The target was a DDE-type integrase/transposase/recombinase from Corynebacterium.

Target sequence: MPTTHLCGDITYLRTGQGWMYLATVIDLTTRMIVGWQISERMTTNLVEDALVMAHKAGYVAGNAIVHTDRGSQYTSKQFAAATCRMDVRLSLRSH

Starting nanobody, numbered sequentially along the chain: QVQLVESGGGLVQAGGSLRLSCAASRRSLSDYNVAWFRQAPGKEREFVAKISWDGSSTTYGDSVKGRFTISRDKGKNTVYLQMDSLKPEDTAVYYCAAGRGFSPSYRPEAYLYWGQGTQVTVSS

Computed backbone of the complex, before any changes:
């Protein structure tokens, strides 16, 4: 069932080869992780791809809200445009 | 979001060569592992070749090993599939796909973005 409320987050993992970054998208109703991506590079592409995964899998209702912190990946013009294309509203945590 | 566009397909005689290209719009492919898959009519999609995001790892399907070479350019914005010694059995629609992960996967489910495909036809 698609959700109208999601949360995006990044988990930082230290490994023997440096940092790994896990972007997740969580359905706030079910608490289920509905999208995720991992990379050796922490970029806006990473967080966008996690949301795209959830959207392509059918977990994201039209006009859904994704809540995030104000990390640079989420405040980027690229991410804002991606959310708009997916019919998702971006809600950034207040200052 | 990445839009992938394949090019370089066409009609070629058996024994000939083609070079397929996969390019991304709006983003570089430098973040992504890339794979080629193919699908002939009435058959399931078949893994052809894969290359890691940094170019350090390449792998080929058994039916194409020794004849096909996957590569990516310096800017990592374009991935190529050089196809030599083509056979009629290589006739298919060829798709490029891009995804993340520690290493490229032979499984289609690992790839988030797909091109629309390019037709390769090998006549006998």
């Amino acid at each position: 069932m698609p959700t109208t409320h999601l949360c995006g987050d990044i988990t930082y993992l230290r490994t023997g080869q440096g940092w790994m970054y896990l972007a997740t998208v969580i359905d706030l109703t079910t608490r289920m992780i509905v999208g995720w991506q991992i990379s050796e590079r922490m970029t806006t592409n990473l967080v966008e791809d996690a949301l795209v995964m959830a959207h392509k899998a059918g977990y994201v209702a039209g006009n859904a809200i994704v809540h995030t912190d104000r990390g640079s990946q989420y405040t980027s013009k690229q991410f804002a445009a991606a959310t708009c294309r997916m019919d998702v509203r971006l809600s950034l945590r207040s200052h | 979001q990445v839009q992938l566009v394949e090019s370089g397909g066409g009609l070629v005689q058996a024994g000939g060569s083609l070079r397929l290209s996969c390019a991304a719009s709006r983003r570089s492919l430098s973040d992504y592992n890339v794979a080629w898959f193919r699908q002939a009519p009435g058959k399931e999609r078949e893994f052809v070749a894969k290359i890691s995001w940094d170019g350090s790892s390449t792998t080929y399907g058994d039916s194409v090993k020794g004849r096909f070479t996957i590569s990516r350019d310096k800017g990592k914005n374009t991935v190529y599939l050089q196809m030599d010694s083509l056979k009629p059995e290589d006739t298919a629609v060829y798709y490029c796909a891009a995804g993340r992960g520690f290493s490229p996967s032979y499984r289609p489910e690992a790839y988030l973005y797909w091109g629309q495909g390019t037709q390769v036809t090998v006549s006998s």

All structures and outcomes were computed rather than measured, with each edit's effect inferred from how a structure prediction model scored the interface.

The first variant, Tyr113Ser in the binder's CDR3, was strongly disfavored by the calculation, so the starting design remained the parent. Tyr113 had hydrogen-bonded to target Asp49 and rested against Asp49 and Val52, both on a helix. With serine, the model could not place the binder reliably, probably because so short a side chain could neither reach the carboxylate nor cover the valine.

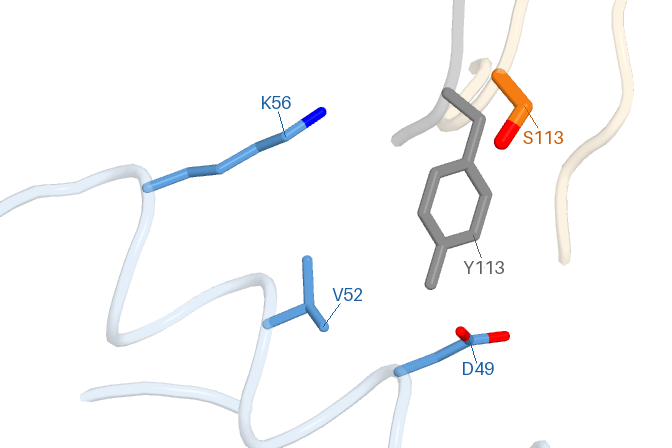
Tyr113Ser, with the old side chain in gray, the new one in orange, and target Asp49, Val52 and Lys56 in blue. These views use one predicted model apiece and draw its polar contacts as dashes; the text goes by what most predictions agree on, which may be fewer bonds.

Arg100Leu, also in CDR3, greatly increased predicted affinity and became the parent. Arginine had formed a salt bridge with target Asp49 while lying along Gln37, Asn45, Leu46 and Asp49. Leucine gave up the bridge and the Gln37 contact but kept the rest. Elsewhere, binder Asp31 gained packing and a backbone hydrogen bond with target Arg41, and binder Tyr32 settled against target Asn45. A compact hydrophobic group apparently suited the surface around Leu46 better than a long charged one, and may have let CDR1 sit closer.

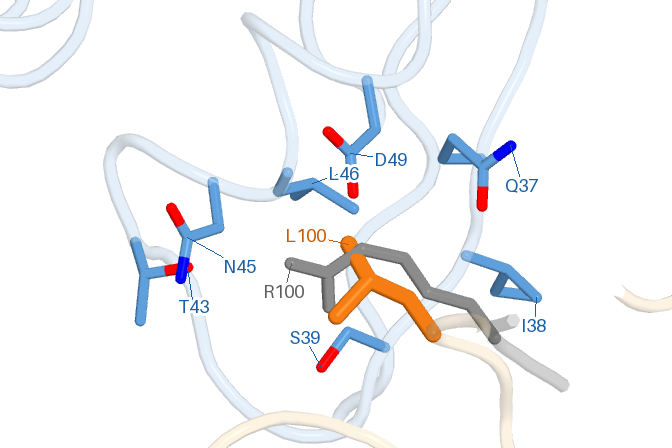
Arg100Leu among target Gln37, Asn45, Leu46 and Asp49.

With Asp31Asn in CDR1, predicted binding was much weaker. The parent's aspartate had held target Arg41 through a salt bridge, packing and a backbone hydrogen bond, and had also hydrogen-bonded to target Asn45. The variant yielded no dependable complex. Since asparagine has nearly the same shape, the missing negative charge was the likely cause.

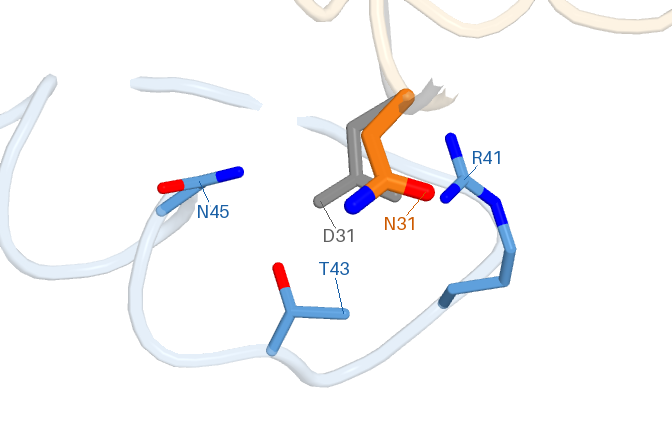
Asp31Asn laid onto the parent's pose, beside target Arg41, Thr43 and Asn45.

Asp31Tyr was far inferior by the score. Again the binder's placement was uncertain, leaving no new contacts to compare. An aromatic ring can stack on arginine, but here it seemed no substitute for a small carboxylate engaging target Arg41 and Asn45.

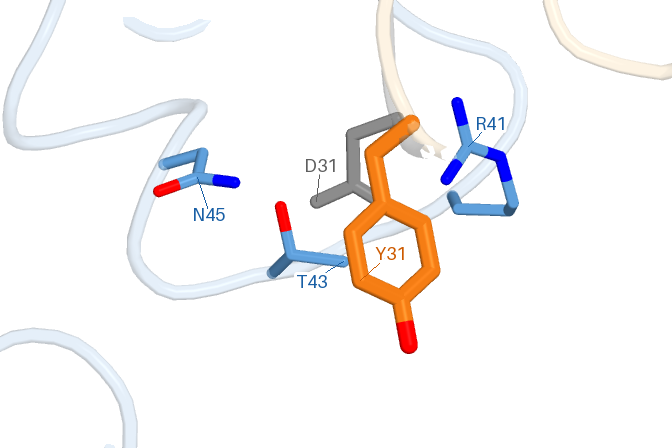
Asp31Tyr superimposed on the parent's pose, near target Arg41, Thr43 and Asn45.

Leu100Asn decreased predicted affinity. Leucine's packing against target Asn45, Leu46 and Asp49 gave way to hydrogen bonds with Gln37 and Asp49. Polar groups must shed water to form such bonds, and the net gain probably did not repay the lost hydrophobic contact.

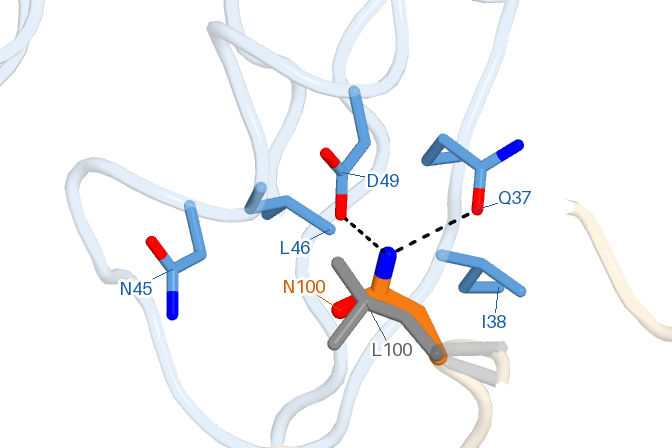
Leu100Asn with target Gln37, Asn45, Leu46 and Asp49.

The CDR3 edit Leu112Lys was heavily disfavored by the calculation. Leucine had nestled against Asp49, Val52 and Met53 on the target helix, with a backbone hydrogen bond to target Lys56. No convincing binding arrangement emerged for lysine, whose positive charge may have been unwelcome on a largely nonpolar patch next to Lys56.

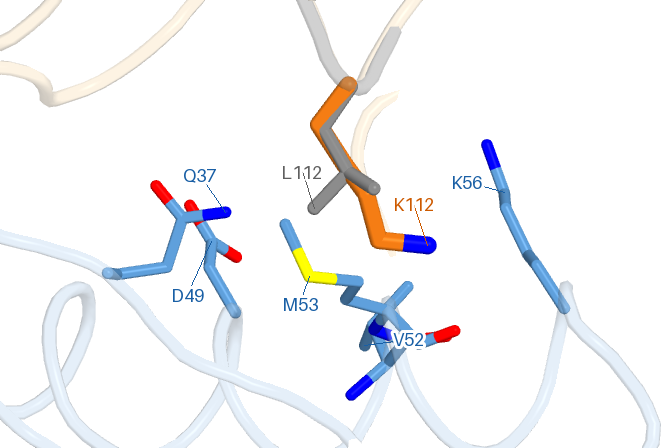
Leu112Lys laid onto the parent's pose, facing target Asp49, Val52, Met53 and Lys56.

Leu112Ile made predicted binding weaker. Isoleucine preserved the contacts with target Asp49 and Val52 and the backbone bond to Lys56, but no longer reached Met53. Binder Phe102 also lost touch with target Glu40. Hydrophobicity alone thus seemed insufficient: leucine branches farther from the backbone, which may have fitted this patch better.

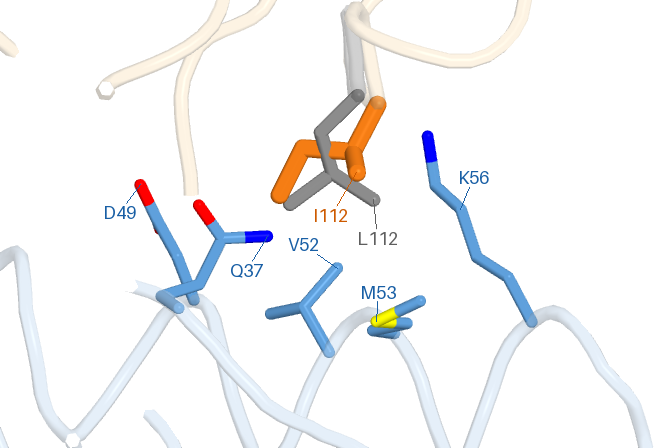
Leu112Ile against target Asp49, Val52, Met53 and Lys56.

Leu100Met was inferior to the parent by the score. Methionine still lay against target Asn45 and Leu46 but not Asp49. Binder Asp31 picked up packing with target Asn45, while binder Phe102 parted from target Glu40. The flexible, unbranched chain probably filled the site less snugly than leucine.

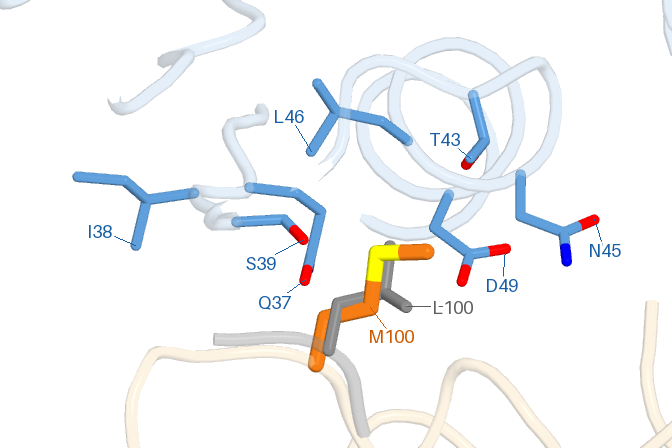
Leu100Met and the surrounding target residues, including Asn45, Leu46 and Asp49.

For Gly101Ile in CDR3, predicted affinity decreased. Glycine had made a backbone-to-backbone hydrogen bond with Ile38 in a target strand. Isoleucine replaced this with packing against target Trp36 and Ile38, suggesting that its bulk kept the loop's main chain from approaching the strand.

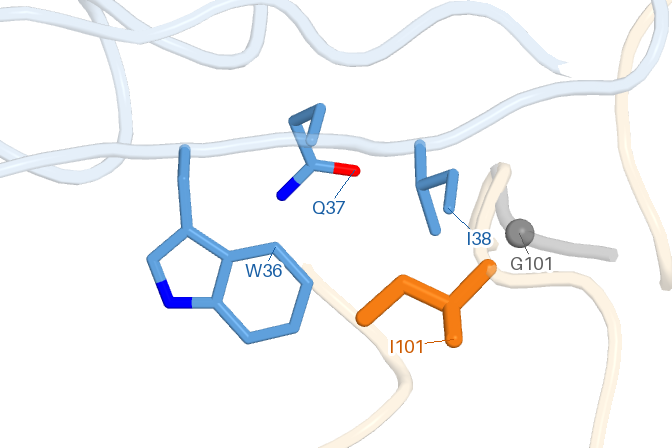
Gly101Ile alongside target Trp36, Gln37 and Ile38.

Tyr113Phe was disfavored by the calculation. The ring stayed against target Asp49 and Val52, but removing the hydroxyl removed the hydrogen bond to Asp49. Binder Arg27 also lost its contact with target Gln78. The penalty was smaller than for serine, implying that ring and hydroxyl each contributed.

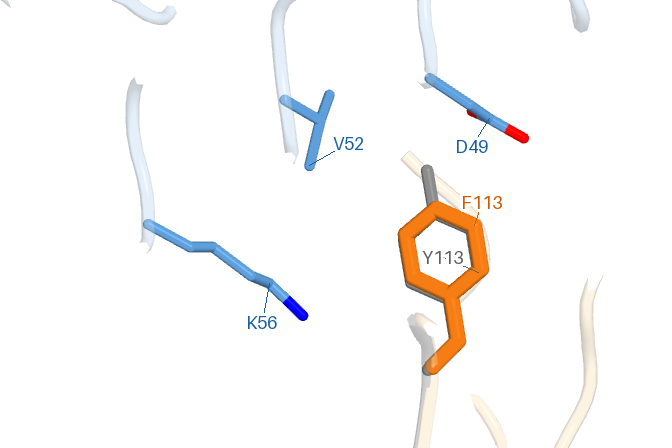
Tyr113Phe next to target Asp49, Val52 and Lys56.

Arg27Ser, in CDR1, sharply decreased predicted affinity. In the parent, arginine had formed a salt bridge with target Glu48, hydrogen-bonded to Asn45 and leaned on Gln78. The model found no trustworthy docking for the variant, consistent with serine lacking both the reach and the charge for those interactions.

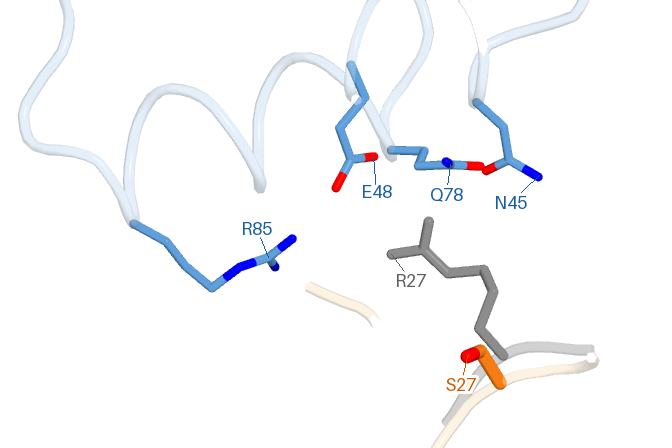
Arg27Ser overlaid on the parent's pose, with target Asn45, Glu48, Gln78 and Arg85.

Tyr32Asp, in the same loop, gave much weaker predicted binding. Tyrosine had covered target Asn45 and Asp49 and hydrogen-bonded to the latter, whereas the variant's position on the target was unresolved. Aspartate removed the ring and would have brought a negative charge toward Asp49, probably repelling it.

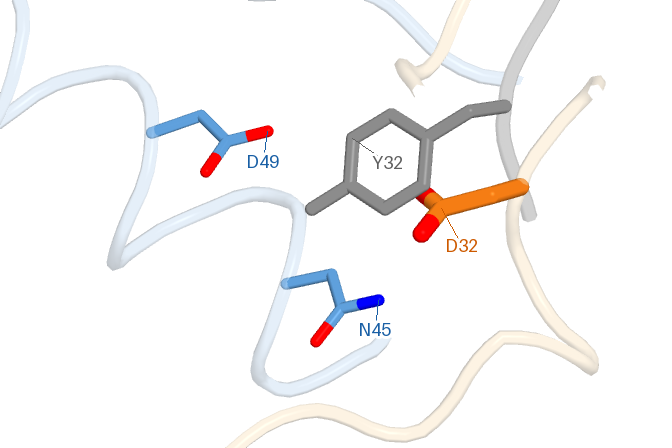
Tyr32Asp with target Asn45 and Asp49.

Trp53Lys in CDR2 left predicted affinity essentially unchanged and was not carried forward. Tryptophan had hydrogen-bonded to target Glu40 and rested on Arg41. Lysine instead hydrogen-bonded to target Ser39 and lay against Glu40 in a salt bridge. Meanwhile, binder Gln1 lost its contacts with target Glu48 and Val52, and binder Arg27 left target Gln78. The gains and losses may have cancelled, or this position may have mattered little.

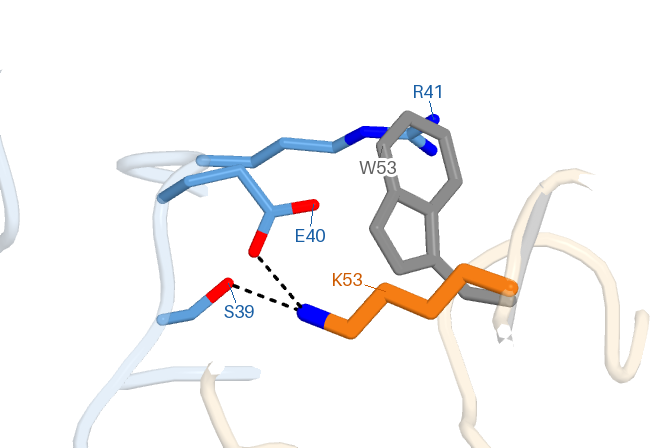
Trp53Lys near target Ser39, Glu40 and Arg41.

Gly101Ala was neither favored nor disfavored by the calculation, and the parent kept glycine. Alanine only grazed target Ile38, without the backbone hydrogen bond, while binder Phe102 gained a contact with target Gln17. That bond therefore appeared dispensable or replaceable, making size the likelier problem with isoleucine.

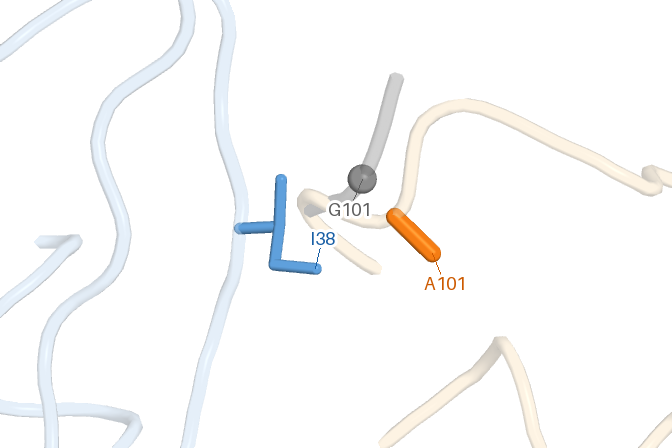
Gly101Ala beside target Ile38.

With Phe102Leu in CDR3, predicted binding was stronger, and this variant became the parent. Phenylalanine had touched target Met20 and the loop residue Glu40. Leucine kept Met20 and exchanged Glu40 for the strand residues Ile38 and Ser39. The smaller hydrophobic side chain seemed to fit the strands more closely. The gain came despite the loss of hydrogen bonds from binder Gln1 to target Glu48 and from binder Trp53 to target Glu40, and of binder Arg27's contact with target Gln78.

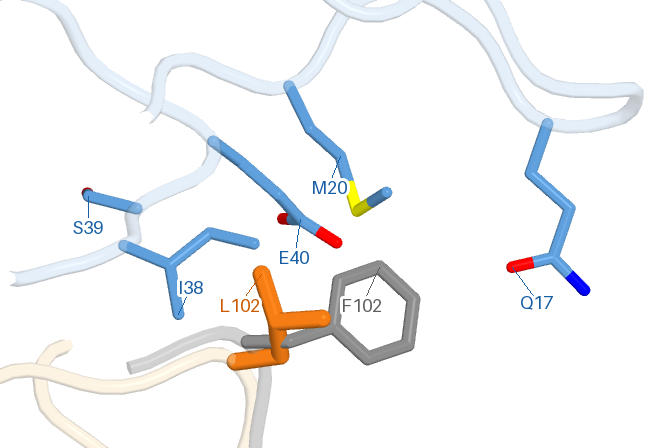
Phe102Leu among target Met20, Ile38, Ser39 and Glu40.

Arg27Asn was far inferior to the new parent by the score. Arginine had been bridging to target Glu48 and Asp49 while touching and hydrogen-bonding to Asn45. Asparagine, like serine, produced no reliable complex, so a short neutral polar group apparently could not stand in for a long cation at this acidic patch.

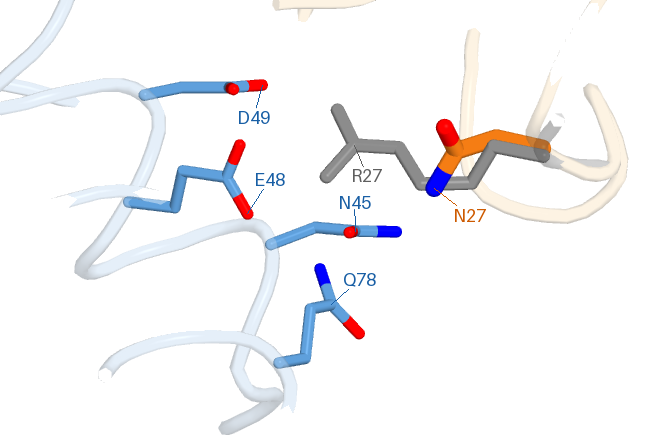
Arg27Asn placed on the parent's pose, with target Asn45, Glu48, Asp49 and Gln78.

Tyr32Trp caused a large decrease in predicted affinity. Tyrosine had fitted against target Asn45 and Asp49, but with tryptophan the model could not settle on a binding mode. The larger ring may have crowded the site, and it lacked the hydroxyl that had probably supplied the bond to Asp49.

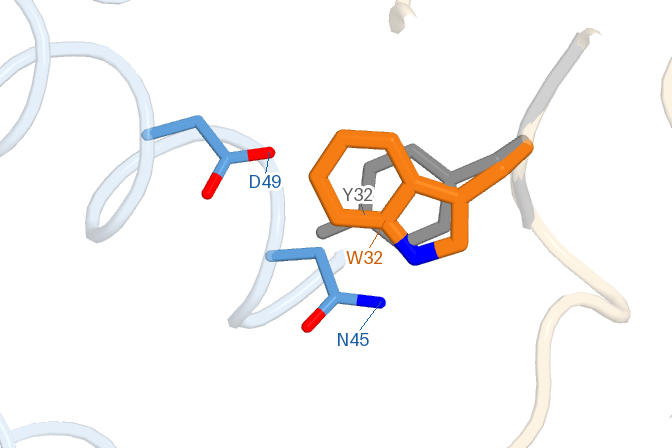
Tyr32Trp laid onto the parent's pose, by target Asn45 and Asp49.

Tyr32Arg led to weaker predicted binding. Arginine remained against target Asn45 and replaced tyrosine's packing and hydrogen bond at Asp49 with a salt bridge. However, binder Arg27 lost its own bridge to Asp49 and its hydrogen bond to Asn45, and binder Asp31 lost packing with target Arg41. Arginine was tolerated better than aspartate or tryptophan, but may have competed with Arg27 for the same carboxylate.

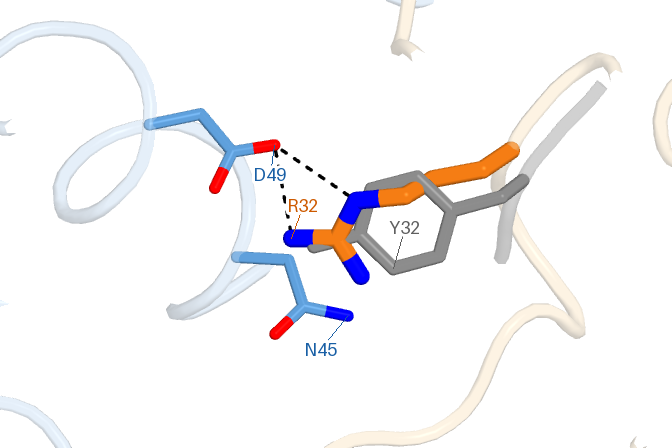
Tyr32Arg facing target Asn45 and Asp49.

Tyr113His was inferior by the score. Histidine retained both the hydrogen bond and the packing with target Asp49 but lost Val52, and a new hydrogen bond from binder Asp31 to target Thr43 did not compensate. Read alongside phenylalanine and serine, this suggested that the position needed to serve Asp49 and Val52 together.

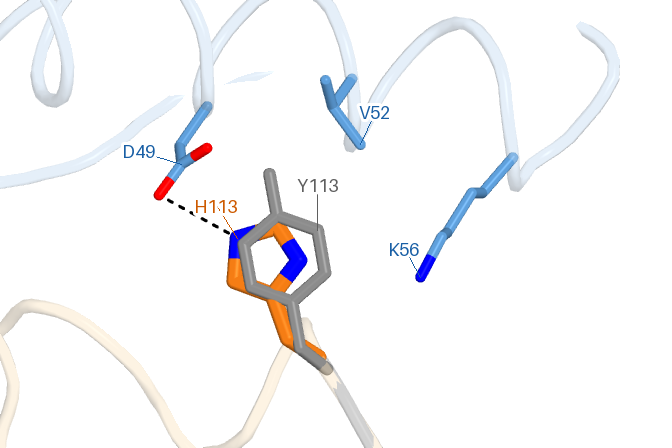
Tyr113His with target Asp49, Val52 and Lys56.

The best design overall was Arg100Leu + Phe102Leu. Its predicted binding was much stronger than that of the starting nanobody, although confidence in the modelled interface was only moderate.

Final sequence: QVQLVESGGGLVQAGGSLRLSCAASRRSLSDYNVAWFRQAPGKEREFVAKISWDGSSTTYGDSVKGRFTISRDKGKNTVYLQMDSLKPEDTAVYYCAAGLGLSPSYRPEAYLYWGQGTQVTVSS

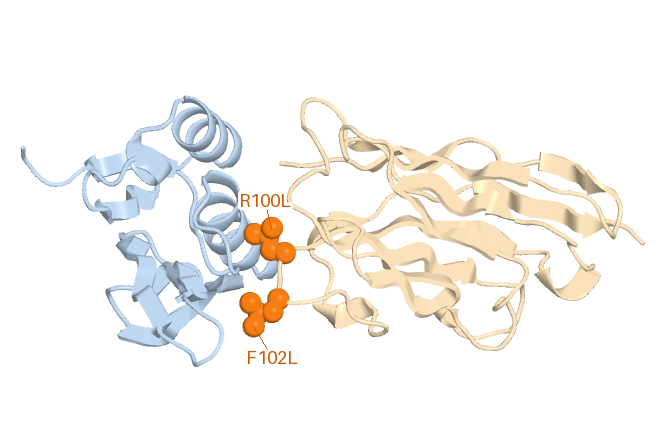
The whole final complex, with the target in pale blue, the binder in pale orange, and the Arg100Leu + Phe102Leu side chains as orange spheres.

Against this target, the predictions favored a binder with well-fitted hydrophobic side chains in CDR3. Leucine was the best residue tried at binder position 100, against target Leu46 and Asp49; at 102, against target Met20, Ile38 and Ser39; and at 112, against target Val52 and Met53. Around these, they favored binder Tyr32 and Tyr113, each combining ring packing with a hydrogen bond to target Asp49. They also favored complementary charges in CDR1, with binder Arg27 facing target Glu48 and Asp49, and binder Asp31 facing target Arg41. Binder position 101 did best when small, as glycine or alanine, while 53 accepted tryptophan or lysine.

The calculations argued against removing the binder's charge at 27 or 31, placing charge at 32, 100 or 112, adding a bulky group at 101, or exchanging the tyrosines, Leu100 or Leu112 even for close relatives. An added hydrogen bond or salt bridge did not raise predicted affinity when it displaced good packing.